The binder covered a largely helical surface of a winged helix-turn-helix domain-containing protein from Kaustia mangrovi, where an exposed isoleucine and phenylalanine lay among charged and polar side chains. All structures and binding outcomes described here came from computation rather than experiment.

Target sequence: MTGGTDTAATLLDEVEILRERVRQLEQALYGSASRMEEYQHRLGLTVMQSRLLGALMAREVMGKEALMIALYGDRKQDWPDDKTIDIHAFNLRRKLAVHGVEIRTVRGIGYVLDDAAKDRVRRIVGAEAA

Starting minibinder, 66 residues: SNLDEALAGLPEEDREEFINLMREYFEKNGYSSSEEKIEAVKKLYKQLGEDDPELYKIALELAKEL

Predicted complex (target, then binder):
Amino acid sequence: MTGGTDTAATLLDEVEILRERVRQLEQALYGSASRMEEYQHRLGLTVMQSRLLGALMAREVMGKEALMIALYGDRKQDWPDDKTIDIHAFNLRRKLAVHGVEIRTVRGIGYVLDDAAKDRVRRIVGAEAA
Amino acid sequence: SNLDEALAGLPEEDREEFINLMREYFEKNGYSSSEEKIEAVKKLYKQLGEDDPELYKIALELAKEL
Repeated sequence: MTGGTDTAATLLDEVEILRERVRQLEQALYGSASRMEEYQHRLGLTVMQSRLLGALMAREVMGKEALMIALYGDRKQDWPDDKTIDIHAFNLRRKLAVHGVEIRTVRGIGYVLDDAAKDRVRRIVGAEAA
Repeated sequence: SNLDEALAGLPEEDREEFINLMREYFEKNGYSSSEEKIEAVKKLYKQLGEDDPELYKIALELAKEL
């Protein structure tokens, strides 16, 4: 902290630092916009399903609270019912099964794509050939 | 029954799982009347942002039967 005695200037510096941290975390959670478009196109997913897949791709294990944040933001008063994540995962699992991609449930924690499942997704969306 | 007909559109291996998910959803939230459950399903499917009319129809029939 180098802000001297000017509290308003110091707070503005802290806001910018926090905004950059949020931006970096959002990129890690969601991936690139073009990747989201490839999920929709190549895997036949909705926007929300592509966000869920992107979140699962970004981490080894995704807890239900982290997935809720990824889909609906961090204001908990705006969140849908707790079970909405489980129903999202059910729907996404059905669509991904057509492509041989398995979402595994970790009871009491959340959902996971193992490395083999992630590799299969990458091959489908990264295989730009006809 | 109407529920049995609606479930026929869902692969057999998925039926028990989906029924359990919807039962738990209704029970956790304390919905007791069919009217409450039907409105909850409508809200849920808006929040999912999904276009799966087959699952929506099944969820509505479960709201009437559970």

Binder Phe18, Leu21 and Leu55 rested against target Phe90, while Leu44 and Leu48 of the binder's third helix covered target Thr84 and Ile87. Around this patch, binder Asp14, Glu17 and Glu24 formed salt bridges with target Arg94, Arg93 and Lys83, respectively. Each mutant was made from and compared with the reference, the best design up to that point, initially the starting sequence.

## Mutant 1

Incorporating Glu17 to Met, Phe18 to Tyr, Leu48 to Ala and Leu55 to Ile sharply reduced predicted affinity. Met17 still touched target Phe90 but could not keep the salt bridge to Arg93. The small Ala48 gained backbone hydrogen bonds to target Tyr72 and His88 but no longer reached Ile87. Either loss could have mattered, although neither was isolated.

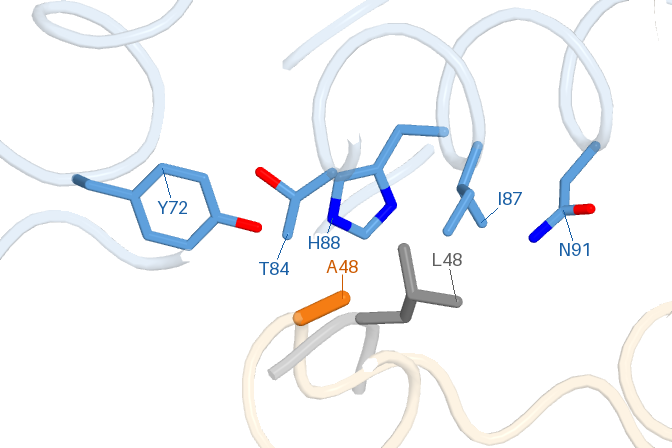
Leu48 to Ala near target Thr84, Ile87 and His88, with the old side chain in gray, the new one in orange and target residues in blue. The close-ups each come from a single predicted structure, whose polar contacts are dashed; a bond that most other predictions lack is treated as absent in the text.

## Mutant 2

Predicted affinity after Leu10 to Phe, Leu21 to Phe, Glu24 to Met and Leu44 to Arg was greatly reduced. The binder could not be placed reliably on the target, so its new contacts were unknown. Removing the acidic partner of target Lys83 and bringing a positive charge toward Ile87 were plausible liabilities.

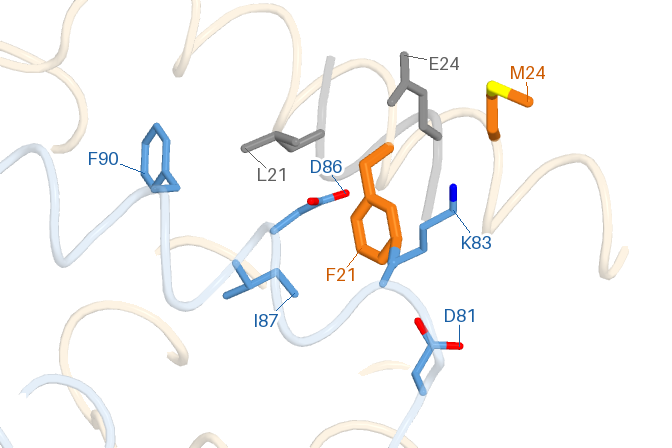
Leu21 to Phe and Glu24 to Met, with target Lys83, Asp86, Ile87 and Phe90.

## Mutant 3

Lys28 to Glu with Leu44 to Gln amounted to a downgrade in modelled binding. In the second helix, the charge reversal traded a salt bridge with target Asp82 for one with Lys83. Gln44 only grazed target Pro80 and Asp81, whereas leucine had covered Thr84 and Ile87, suggesting a cost from lost nonpolar contact.

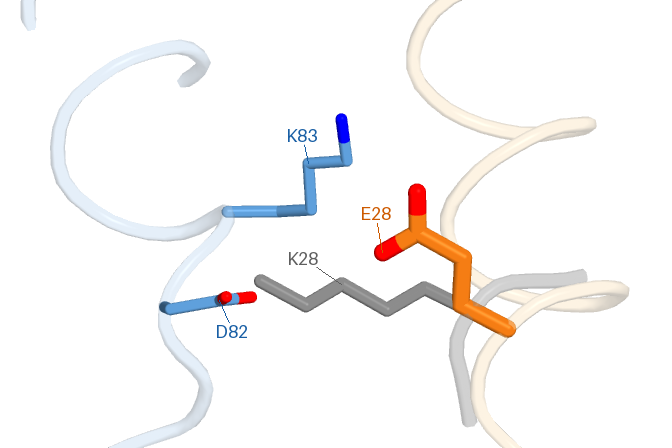
Lys28 to Glu beside target Asp82 and Lys83.

## Mutant 4

Incorporating Ala8 to Lys left predicted affinity about the same. Neither side chain at this first-helix position made lasting contact with the target, which probably explained the indifference. The mutation was not kept.

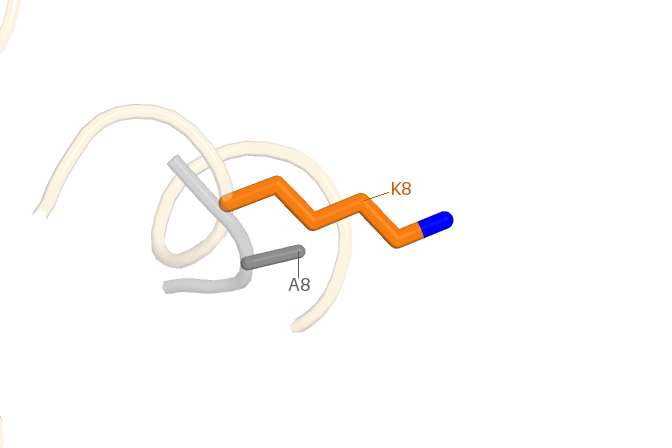
Ala8 to Lys, with no target residue near enough to be drawn.

## Mutant 5

Computed affinity after Glu50 to Val and Leu55 to Val was reduced. From a binder loop, Glu50 had hydrogen-bonded to target Gln49 and Asn91, and valine, with no polar side-chain group, disengaged. Val55 in the fourth helix still met target Phe90 and Arg94, making position 50 the likelier, though unproven, cause.

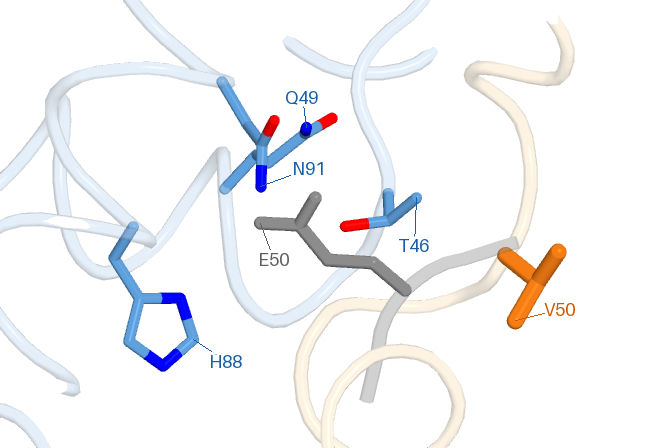
Glu50 to Val near target Thr46, Gln49, His88 and Asn91.

## Mutant 6

Leu21 to Asn was a downgrade in predicted binding. Leucine had reached from the second helix to the ring of target Phe90, but asparagine merely brushed Lys83 and Asp86. This single mutation suggested that a small amide was a poor substitute for hydrocarbon beside the hydrophobic patch.

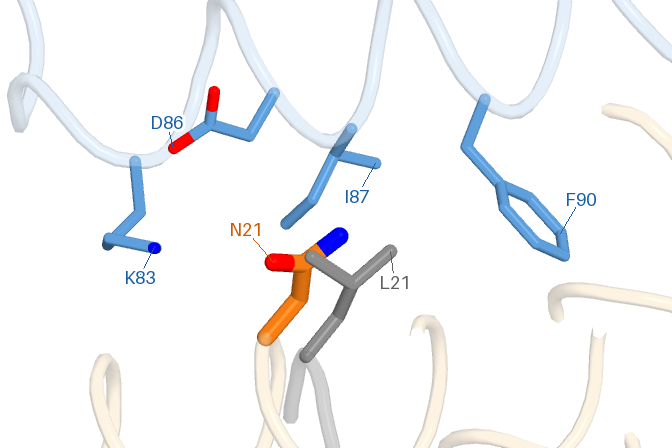
Leu21 to Asn near target Lys83, Asp86, Ile87 and Phe90.

## Mutant 7

Incorporating Leu44 to Met did not appreciably alter predicted affinity. Methionine met target Thr84 and Ile87 more lightly than leucine had, while binder Phe18 and Leu21 gained contact with Ile87, perhaps compensating. The starting design remained the reference.

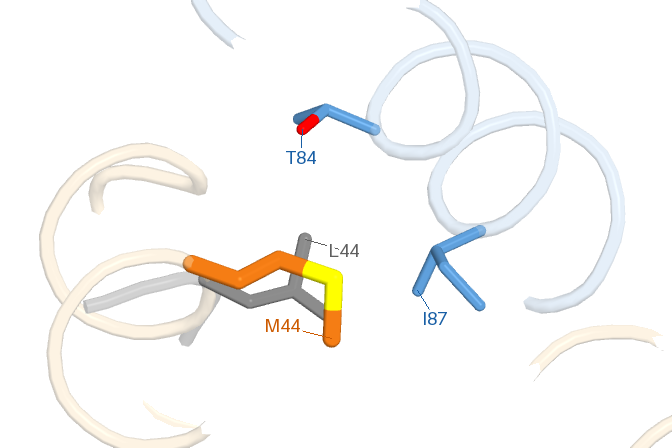
Leu44 to Met beside target Thr84 and Ile87.

## Mutant 8

Predicted affinity after Ser32 to Lys and Gln47 to Trp was improved. In the third helix, Trp47 preserved the backbone hydrogen bond to target Tyr72 and the contact with Pro80, and its large aromatic side chain now also lay against Tyr72. Binder Asp51 gained a hydrogen bond to target Thr46. Loop position 32 stayed off the interface, so tryptophan was the more likely contributor, although it was not tested alone. Both mutations entered the reference.

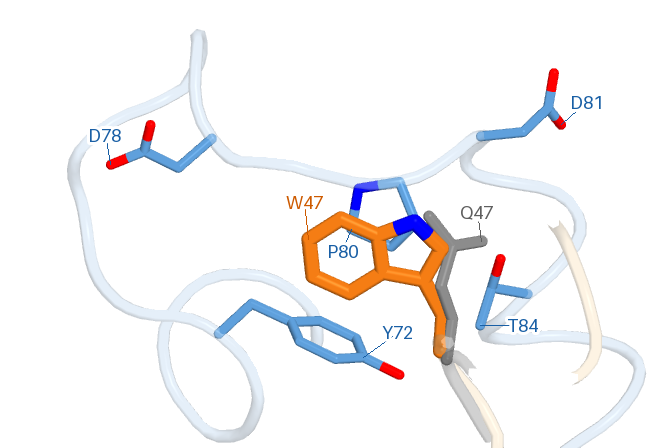
Gln47 to Trp near target Tyr72, Pro80 and Asp81.

## Mutant 9

Lys28 to Ile with Leu48 to Tyr represented a large downgrade in modelled binding. Ile28 gave up the salt bridges that lysine made to target Asp81 and Asp82 in the reference. Tyr48 touched target Ile87 and His88 but not Thr84, and binder Trp47 lost its backbone hydrogen bond. Both the missing charge and the added bulk may have contributed.

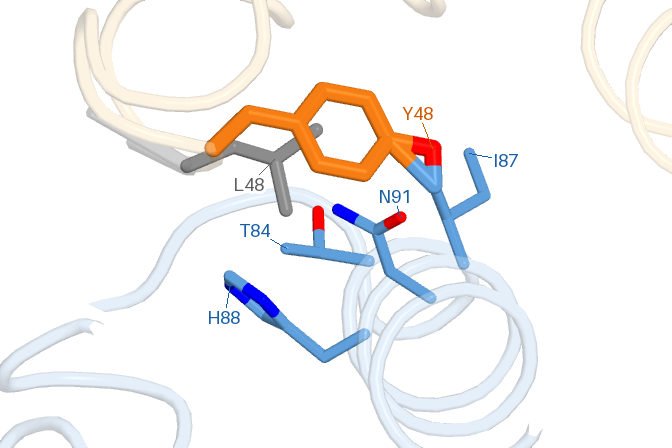
Leu48 to Tyr near target Thr84, Ile87, His88 and Asn91.

## Mutant 10

Incorporating Leu48 to Gln alone strongly reduced predicted affinity. Glutamine retained contact with target His88 but left Thr84 and Ile87, and the neighboring binder Trp47 came away from target Tyr72. Position 48 apparently needed a nonpolar group to match the methyl groups of the target's threonine and isoleucine.

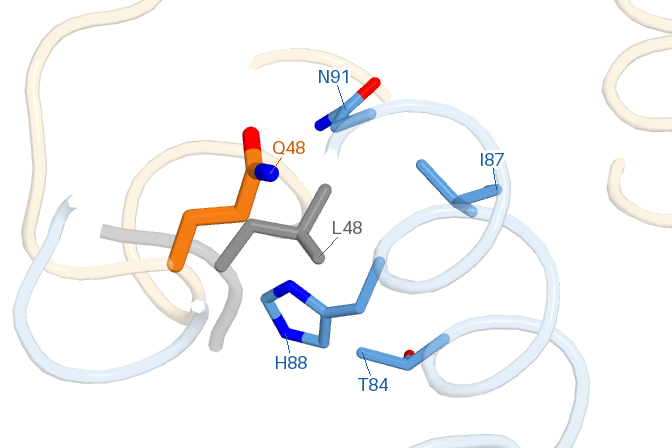
Leu48 to Gln near target Thr84, Ile87, His88 and Asn91.

## Mutant 11

Computed affinity after Leu48 to Val was improved. The shorter side chain stayed against target Thr84 and Ile87 while releasing His88. Binder Asp51 exchanged its hydrogen bond to target Thr46 for one to Gln49 and a salt bridge with Lys95, although binder Trp47 lost its backbone hydrogen bond. Valine may have preserved the essential nonpolar contact while letting the adjacent loop settle differently. This mutant became the reference.

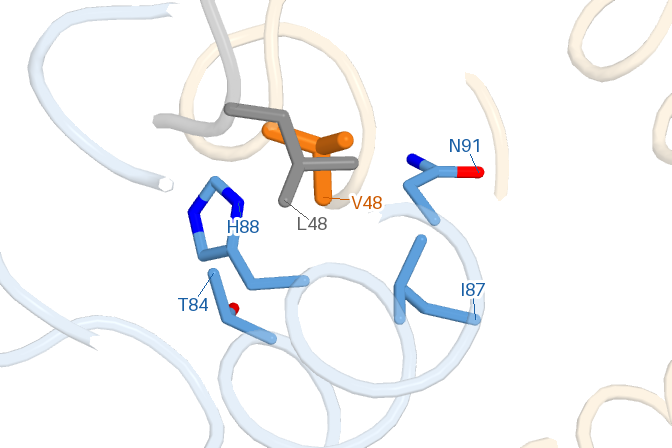
Leu48 to Val near target Thr84, Ile87, His88 and Asn91.

## Mutant 12

Met22 to Phe with Val48 to Gln was a severe downgrade in predicted binding. Phe22 in the second helix met target Ile87 more fully than methionine had, and Gln48 hydrogen-bonded to target His88 and the Thr84 backbone. However, binder Asp51 lost its links to target Gln49 and Lys95. Given the earlier glutamine result, the new hydrogen bonds probably did not repay the cost of removing an amide from water.

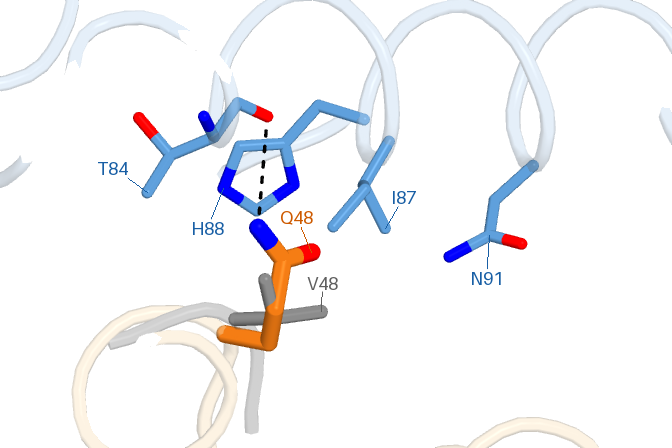
Val48 to Gln near target Thr84, Ile87, His88 and Asn91.

## Mutant 13

Incorporating Tyr25 to Asn greatly reduced expected affinity. The tyrosine, in the second helix, had spanned target Asp81 and Lys83, whereas asparagine reached only Lys83. Binder Asn29 also lost its hydrogen bond to target Asp81, suggesting that the large ring helped seat this end of the helix against the target loop.

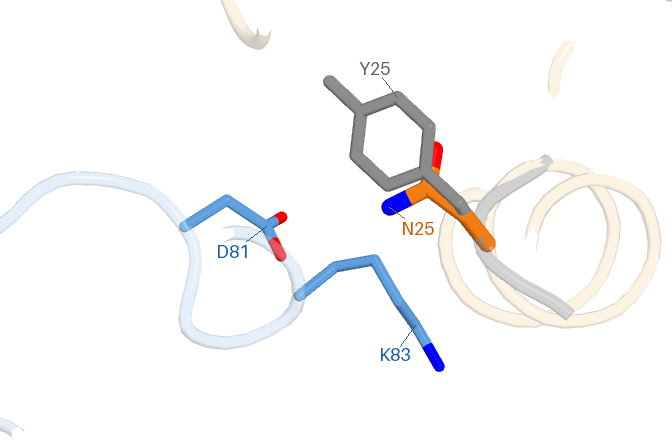
Tyr25 to Asn beside target Asp81 and Lys83.

## Mutant 14

Predicted affinity after Leu21 to Ile, Asn29 to His, Tyr45 to Phe and Trp47 to Gln was improved. Ile21 kept contact with target Asp86 and Phe90 while exchanging Ile87 for Lys83, and His29 preserved the hydrogen bond to target Asp81. Phe45 lost the tyrosine's faint contact with target Ile87. The restored Gln47 left target Tyr72 but stayed on Pro80 and hydrogen-bonded to the Asp81 backbone.

Elsewhere, binder Phe18 reached target Ile87 and binder Glu50 bonded to target Thr46. These gains apparently outweighed the lost contacts of binder Asp51 and the approach of binder Glu24 to the like-charged target Asp86. No mutation could be credited individually, and all four passed into the reference.

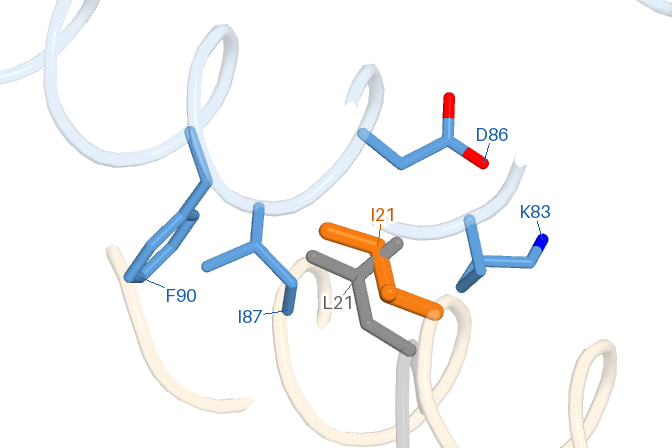
Leu21 to Ile near target Lys83, Asp86, Ile87 and Phe90.

## Mutant 15

Phe18 to Pro was a roughly neutral mutation for modelled binding. Proline still touched target Phe90 but not Ile87, which binder Leu44 and Phe45 now covered instead. That may have compensated, although the contacts did not explain why a helix-disrupting residue was tolerated in the second helix. The reference kept Phe18.

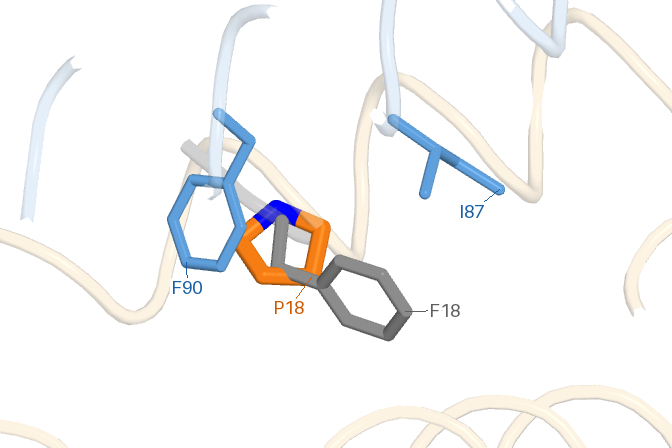
Phe18 to Pro beside target Ile87 and Phe90.

## Mutant 16

Incorporating Arg15 to Gln, Ile21 to Val, His29 to Asn and Val48 to Lys sharply reduced computed affinity. Position 15 remained off the interface, and Asn29 kept the hydrogen bond to target Asp81. The shorter Val21 no longer reached target Phe90, the charged Lys48 left target Thr84 and Ile87, and binder Asp14 lost its salt bridge to target Arg94. Uncovering the nonpolar patch was a likely cause.

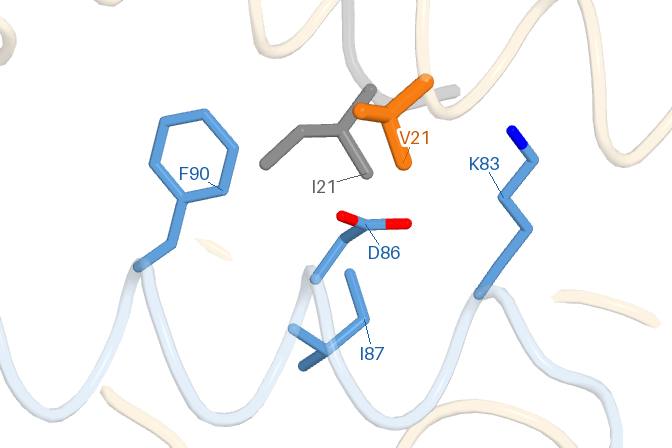
Ile21 to Val near target Lys83, Asp86, Ile87 and Phe90.

## Mutant 17

Predicted affinity after Glu17 to Phe, Tyr25 to Gln, Val48 to Leu and Leu55 to Met was much reduced. Phe17 lay against target Asp86, giving up Phe90 and the Arg93 salt bridge. Gln25 hydrogen-bonded to target Asp81 but lacked the ring's contact with Lys83. Leu48 and Met55 both retained their partners, although leucine had already proved less favorable than valine at position 48. Several costs probably added together.

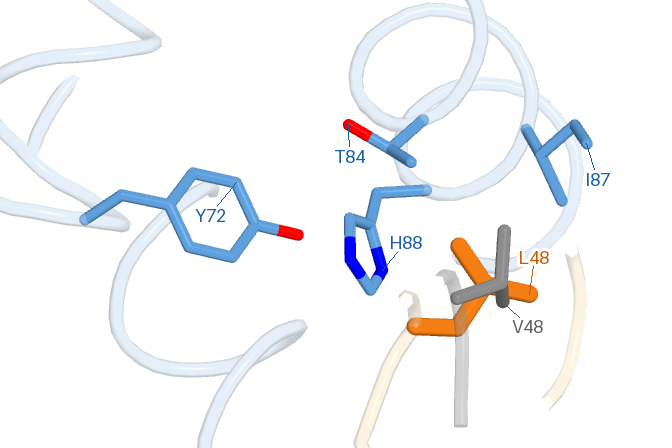
Val48 to Leu near target Tyr72, Thr84, Ile87 and His88.

## Mutant 18

Glu17 to Pro with Leu44 to Pro amounted to a large downgrade in predicted binding. Pro17 touched target Phe90 without bridging to Arg93. Pro44 only skimmed target Thr84 and Ile87, whereas leucine had rested on Lys83 and Thr84, and binder Glu50 lost hydrogen bonds to target Thr46 and His88. Because proline lacks a backbone amide hydrogen, distortion of the second and third helices may also have contributed.

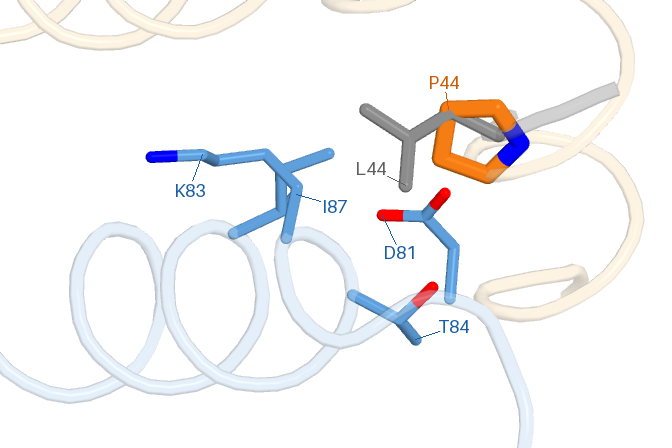
Leu44 to Pro near target Asp81, Lys83, Thr84 and Ile87.

## Final design and target preferences

Mutant 14 was the best design overall, with far better predicted binding than the start. It carried Leu21 to Ile, Asn29 to His, Ser32 to Lys, Tyr45 to Phe and Leu48 to Val, position 47 having returned to glutamine.

Final sequence: SNLDEALAGLPEEDREEFINIMREYFEKHGYKSSEEKIEAVKKLFKQVGEDDPELYKIALELAKEL

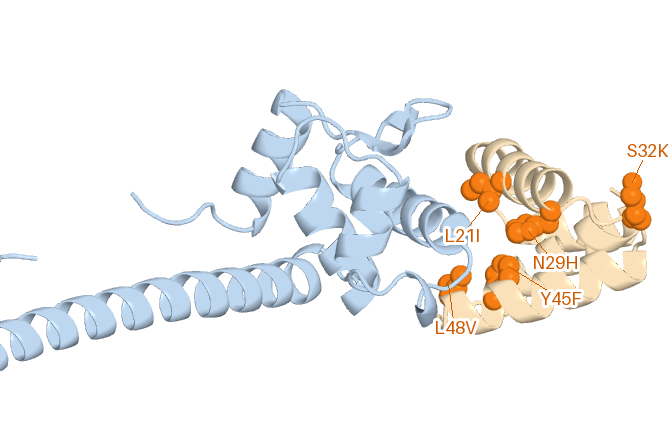
The whole final complex, with the target in pale blue, the binder in pale orange and side chains that differ from the start as orange spheres.

The predictions favored closely fitted nonpolar cover for target Thr84, Ile87 and Phe90. At binder position 48, valine was preferred to leucine and glutamine was strongly disfavored, while alanine, tyrosine and lysine appeared only in combinations that fared poorly. Position 21 suited leucine or isoleucine, and position 44 accepted leucine or methionine. Binder Phe18 and Leu55 added to this cover, although the ring at position 18 was dispensable.

Around the patch, the predictions favored tyrosine at binder position 25 against target Asp81 and Lys83, with hydrogen-bonding side chains at positions 29 and 47 facing the same loop; tryptophan was also accommodated at 47. They favored designs that kept acidic residues at binder positions 14, 17 and 24 opposite target Arg94, Arg93 and Lys83, and Glu50 among target Thr46, Gln49 and His88, although none of these was mutated alone. The changes to avoid were polar or charged side chains on the nonpolar patch, a small amide in place of Tyr25, and hydrophobic replacements for the charged residues at the rim.